# Side-chain swaps in a nanobody against a Brevibacterium casei protein

A phenylalanine sits beside a tryptophan in a loop of the target, a glyoxalase/fosfomycin resistance/dioxygenase domain-containing protein from Brevibacterium casei. With nearby loop and strand residues, the pair forms a largely hydrophobic site, which a 115-residue nanobody is modelled to cover. All structures and effects on binding described here come from a structure prediction model, not from laboratory tests.

Target sequence: MPVSPHVFISGGQCAAAFERYRDILGGDLTIALAKDAPPEARMPGAPEDSVMHAELDLGDSRIMGADDPTGTGDAMTGVALFYAAPDPEVAKRIFDVLAEGGEVQMPFAPTFWSAGFGACIDQFGVPWMIDTTQEPAPQ

Starting nanobody: QVQLVESGGGLVQAGGSLRLSCAASGFTIKNNVMYWYRQAPGKEREWVAAIVELFGLTEYADSVKGRFTISRDNAKNTVYLQMNSLKPEDTAVYYCYVYYDDEYWGQGTQVTVSA

Numbering is sequential along each chain and follows no antibody scheme. At the start, the binder's Val33, Tyr35, Ala50, Val52 and Glu59 surround target Phe112. Binder Leu54 meets target Met106, Phe55 lies against target Trp113, Phe117 and Met129, and Tyr99 rests on target Ala109 and Pro110. Each mutant is made from, and compared with, the best design so far, called the template.

## V33T

Is binding to the target preserved in the V33T mutant?

Prediction: No, it is reduced.

Val33, in the binder's CDR1, touches target Phe112 and Trp113. Threonine has nearly the same shape but trades a methyl for a hydroxyl, which probably suits these aromatic neighbours less well. The mutant cannot be placed reliably on the target, and valine stays.

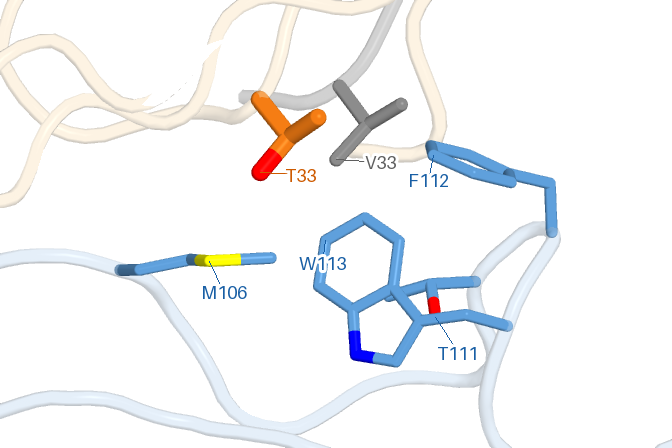
The V33T swap, with the old side chain in gray, the new one in orange, and target Met106, Thr111, Phe112 and Trp113 in blue. Dashes in these pictures mark polar contacts in a single prediction; the discussion ignores those that don't recur across predictions.

## N31I

Is the N31I mutant worth pursuing for binding?

Prediction: Yes, it is expected to bind better.

Asn31 in CDR1 only grazes target Gln105, Met106 and Pro107, whereas isoleucine settles against Gln105 and Pro107. A nonpolar side chain plausibly makes a better partner for the proline ring than a small amide does. N31I joins the template.

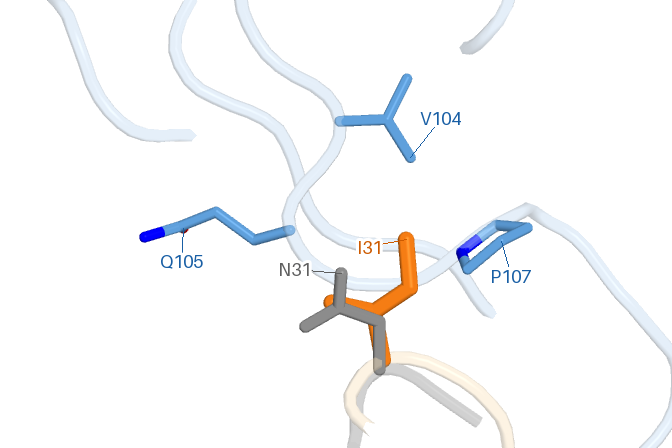
N31I beside target Val104, Gln105 and Pro107.

## V52P

Suppose V52P is introduced into the binder. What happens to its binding?

Prediction: It probably weakens a great deal.

Val52 in CDR2 contacts target Met106, Phe112 and Trp113, bridging strand and loop. With proline, no dependable binding arrangement emerges. Losing valine's branched shape may spoil the fit, and proline's backbone restrictions could add strain. The template keeps Val52.

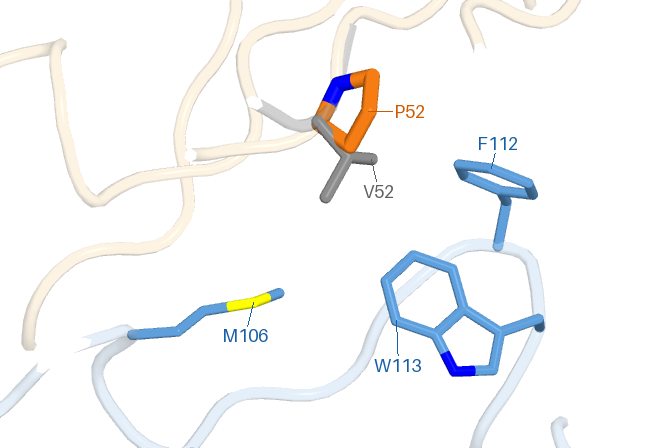
The V52P mutant laid onto the template's pose, with target Met106, Phe112 and Trp113.

## L54V

Assume L54V is introduced. Is binding to the target predicted to drop?

Prediction: Yes, it is predicted to drop sharply.

Leu54 in CDR2 leans on target Met106. Valine is just as nonpolar in character but shorter, so it may fail to reach that strand, although the mutant's position is too uncertain to show this. The swap is set aside.

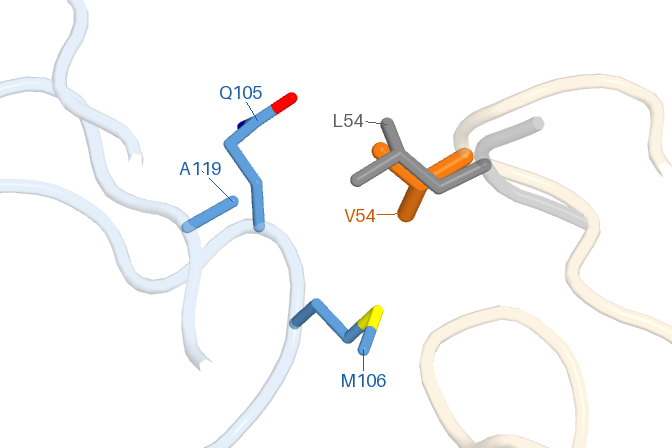
L54V near target Gln105, Met106 and Ala119.

## F55Y

How does the F55Y mutant stack up against the template on binding?

Prediction: Far behind it.

Phe55 in CDR2 occupies a hydrophobic patch formed by target Trp113, Phe117 and Met129. Tyrosine adds only a hydroxyl, yet no convincing complex results. The patch may offer that group neither room nor a hydrogen-bond partner. Phenylalanine remains.

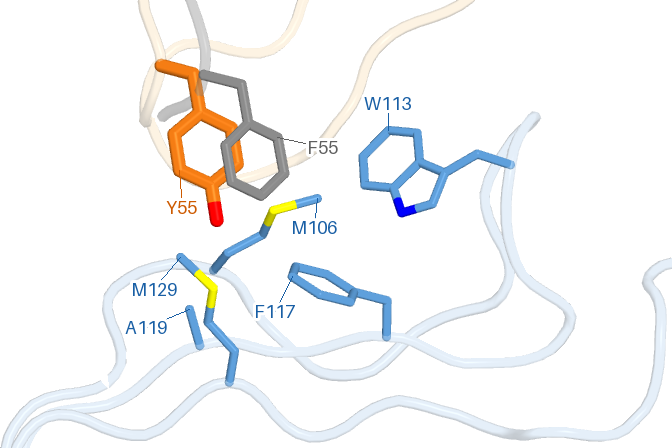
F55Y among target Met106, Trp113, Phe117, Ala119 and Met129.

## F55I

Is binding preserved in the F55I mutant?

Prediction: No, it is greatly reduced.

Isoleucine keeps this binder position nonpolar, but it lacks the flat ring that lies against target Trp113, Phe117 and Met129. The nanobody's placement becomes doubtful, suggesting that the patch needs shape and reach as well as hydrophobicity. The template is unchanged.

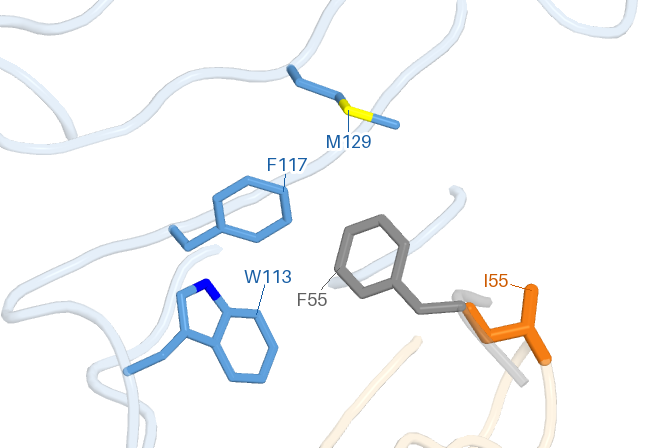
The F55I mutant overlaid on the template's pose, with target Trp113, Phe117 and Met129.

## L54F

Is L54F a swap worth pursuing?

Prediction: Yes, it is modelled to bind better.

Where the binder's Leu54 meets only target Met106, phenylalanine also reaches Gln105, Ala119 and Met129. Together with the valine result, this suggests that the strand surface rewards a side chain long and broad enough to cover it. The template now carries N31I/L54F.

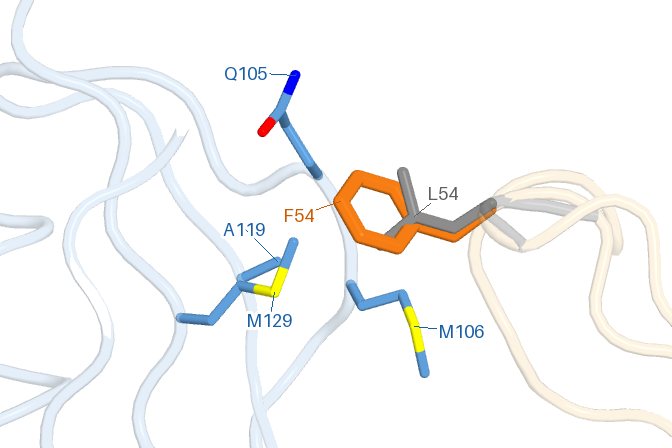
L54F alongside target Gln105, Met106, Ala119 and Met129.

## Y35W

Suppose the binder receives Y35W. What becomes of its binding?

Prediction: It is likely to be much weaker.

The binder's Tyr35 both presses against target Phe112 and hydrogen-bonds to its backbone. Tryptophan is bulkier and carries its hydrogen-bond donor elsewhere, so it probably cannot reproduce that geometry. The mutant has no trustworthy docking position and is not kept.

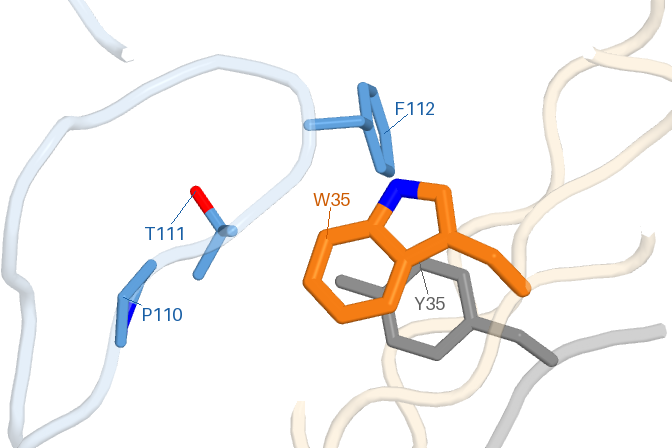
Y35W next to target Pro110, Thr111 and Phe112.

## Y35V

Assume Y35V is introduced instead. Is binding predicted to drop?

Prediction: Yes, and steeply.

Valine removes both the ring that meets target Phe112 and the hydroxyl that bonds to its backbone. The modelled complex is again uncertain, and a reasonable inference is that this short side chain can do neither job. Tyr35 stays in the template.

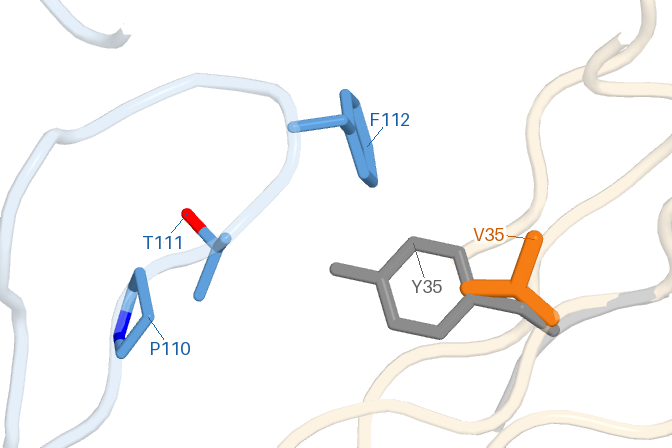
The Y35V mutant superimposed on the template's pose, with target Pro110, Thr111 and Phe112.

## I31M

How does the I31M mutant compare with the template on binding?

Prediction: Roughly level.

The binder's Ile31 contacts target Gln105 and Pro107, while the more flexible methionine holds only Gln105. Elsewhere, binder Val33 regains a contact with target Phe112 that the current template lacks, so loss and gain may offset each other. With no clear advantage to the swap, Ile31 stays.

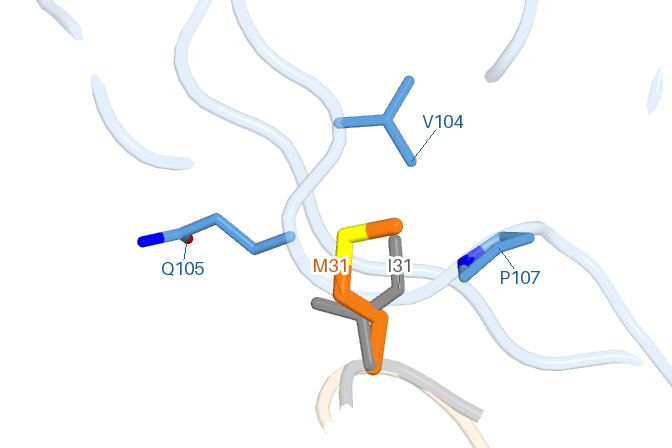
I31M beside target Val104, Gln105 and Pro107.

## I31W

Does the I31W mutant preserve binding to the target?

Prediction: No, binding is much reduced.

Despite its size, tryptophan merely brushes target Gln105, Met106 and Pro107, giving up isoleucine's closer fit. Binder Asn32 also loses its contact with target Pro107, and binder Val33 its contact with Trp113. The bulky ring seems to unseat the neighbouring stretch of CDR1, and the template keeps isoleucine.

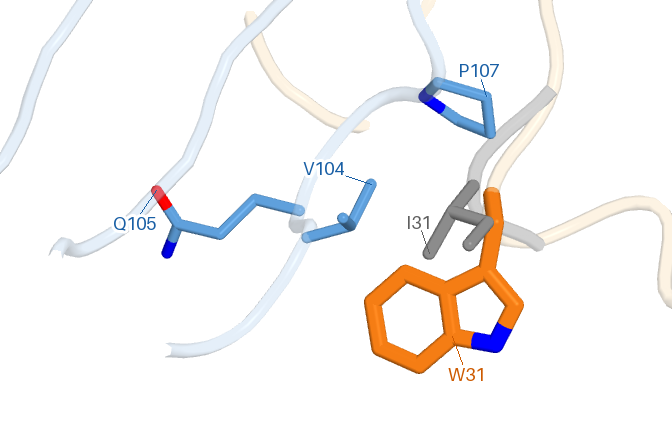
I31W near target Val104, Gln105 and Pro107.

## N32Y

Is the N32Y mutant worth taking further?

Prediction: Yes, its computed binding is better.

Asn32 in CDR1 touches target Pro107, and so does tyrosine, so the contacts alone do not explain the gain. Aromatic rings often stack favorably on proline, which is one possible reason. The template becomes N31I/N32Y/L54F.

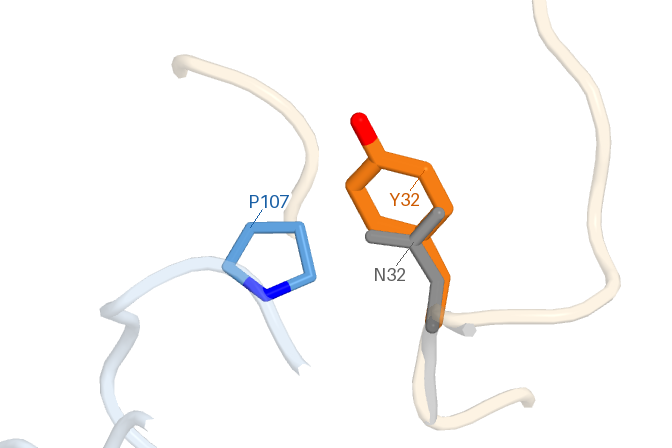
N32Y with target Pro107.

## Y99R

Suppose Y99R is introduced. How does binding respond?

Prediction: It probably weakens severely.

Tyr99 in CDR3 covers target Ala109 and Pro110, while arginine retains only Pro110. These small nonpolar residues offer no opposite charge, and they likely suit a flat ring better than a flexible, charged chain. Tyrosine is retained.

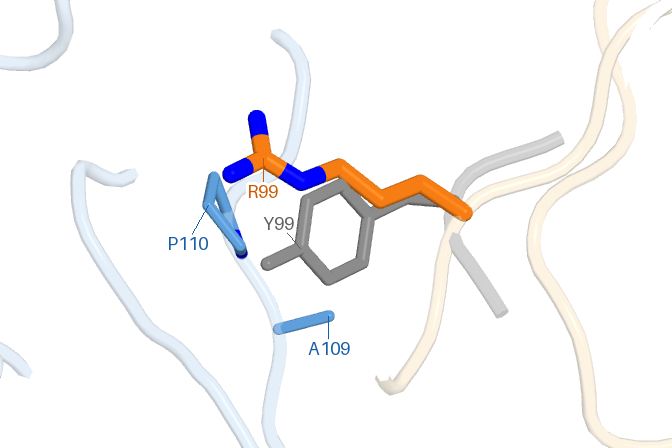
Y99R beside target Ala109 and Pro110.

## F55V

Assume the binder takes on F55V. Is a drop in binding expected?

Prediction: Yes, a large one.

In the current template, Phe55 touches target Met106 as well as Trp113, Phe117 and Met129. Valine makes no consistent contact with the target, presumably because it is too short to enter the patch. The swap is discarded.

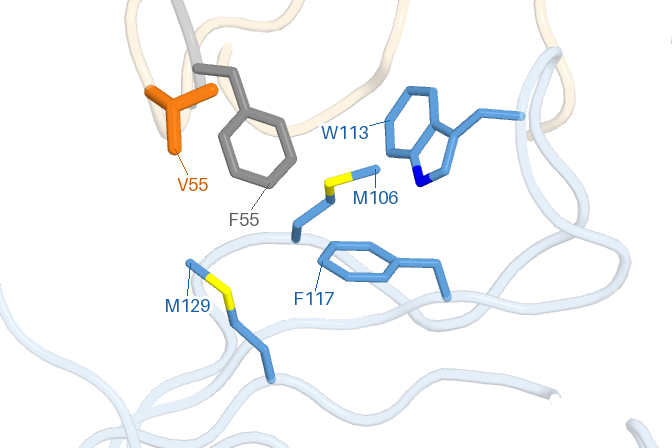
F55V with target Met106, Trp113, Phe117 and Met129.

## F55S

Where does the F55S mutant stand against the template on binding?

Prediction: A long way behind.

Serine is small and polar, an unlikely substitute for a ring nestled among target Met106, Trp113, Phe117 and Met129. The mutant finds no credible bound position. Like the other swaps here, it points to a need for a large, flat, wholly nonpolar side chain, and Phe55 stays.

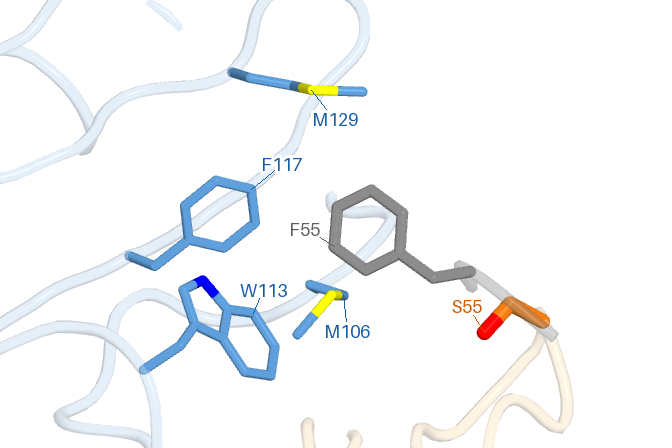
The F55S mutant laid onto the template's pose, with target Met106, Trp113, Phe117 and Met129.

## V52A

Is binding to the target preserved with V52A?

Prediction: No, it is heavily reduced.

The binder's Val52 spans target Met106, Phe112 and Trp113, but alanine reaches only Trp113. Since alanine lacks proline's backbone restrictions and still fares badly, valine's two methyl branches appear to matter in their own right. The template keeps them.

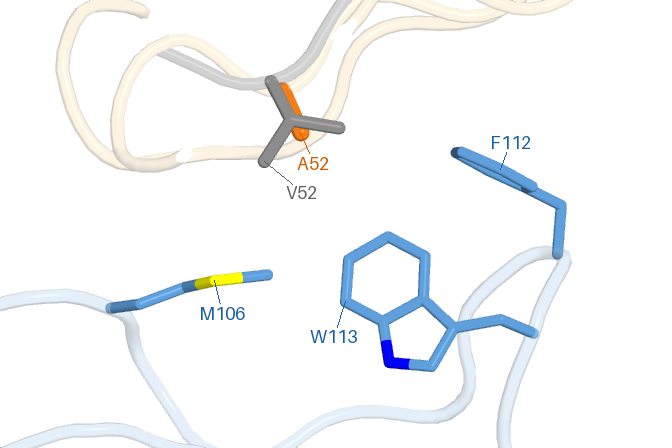
V52A among target Met106, Phe112 and Trp113.

## A50G

Is the A50G mutant worth pursuing for binding?

Prediction: No, it is expected to bind worse.

Ala50 in CDR2 sets its methyl against target Phe112, which glycine scarcely reaches. Binder Val52 also loses Phe112, while binder Leu57 picks up contacts with Phe112 and Trp113. This rearrangement apparently fails to replace the original fit, and alanine stays.

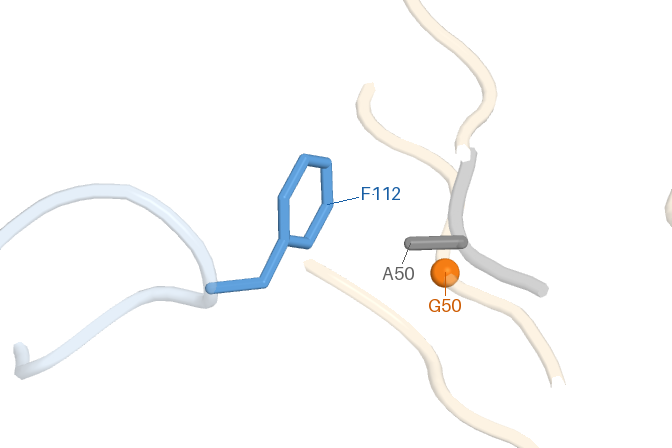
A50G next to target Phe112.

## Y35F

Suppose Y35F is introduced into the binder. What happens to its binding?

Prediction: It likely becomes far weaker.

Phenylalanine keeps the ring that meets target Phe112 but lacks the hydroxyl that bonds to its backbone, and the mutant cannot be docked with any certainty. Because only the hydroxyl is removed, this is the clearest sign that the hydrogen bond matters. The template retains Tyr35.

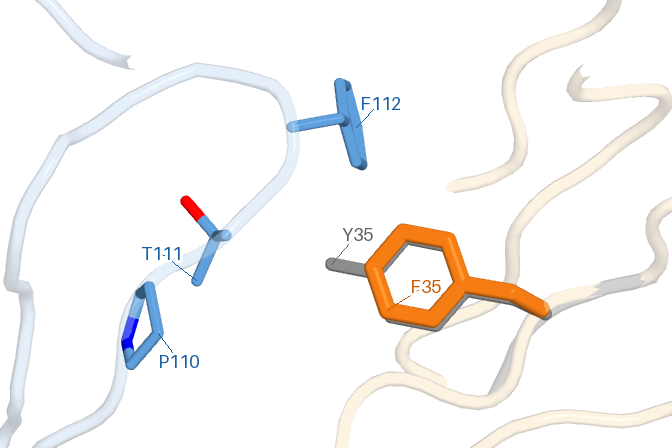
The Y35F mutant overlaid on the template's pose, with target Pro110, Thr111 and Phe112.

## N31I/N32Y/L54F and what the target wants

The best design overall carries N31I/N32Y/L54F. Its predicted binding is far better than that of the starting nanobody, although confidence in the modelled interface is only moderate.

Final sequence: QVQLVESGGGLVQAGGSLRLSCAASGFTIKIYVMYWYRQAPGKEREWVAAIVEFFGLTEYADSVKGRFTISRDNAKNTVYLQMNSLKPEDTAVYYCYVYYDDEYWGQGTQVTVSA

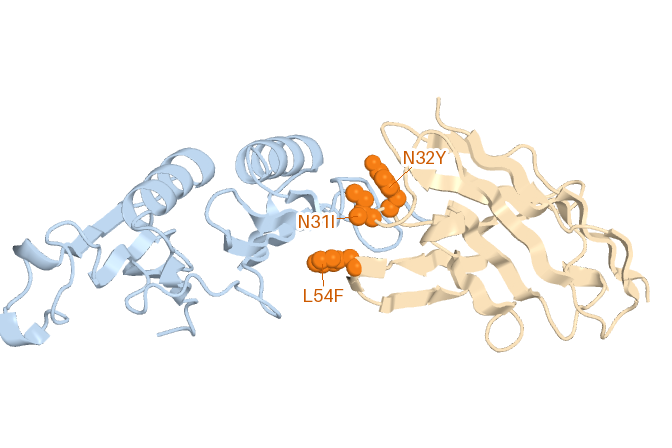
The whole final complex, with the target in pale blue, the binder in pale orange and the N31I/N32Y/L54F side chains as orange spheres.

The predictions favor a binder that closely encloses target Phe112. Binder Tyr35 supplies a ring and a backbone hydrogen bond, while Val33, Ala50 and Val52 provide compact nonpolar packing. Binder Glu59 also touches Phe112, and framework Trp47 meets target Gln139, but no swap tests either one.

Beyond that enclosure, the predictions favor aromatic rings on the binder: phenylalanine at 54 across the target's strands, phenylalanine at 55 in the patch around target Trp113, tyrosine at 32 against target Pro107, and tyrosine at 99 over target Ala109 and Pro110. Binder position 31 suits a medium-sized hydrophobic residue, either isoleucine or methionine.

They argue against trimming binder positions 50, 52, 54 or 55, adding a hydroxyl at 33 or 55, or removing the one at 35. They also disfavor tryptophan at 31 or 35, proline at 52 and arginine at 99. As modelled, this target wants nonpolar side chains sized closely to its surface, with a tyrosine hydroxyl placed where its backbone offers a partner.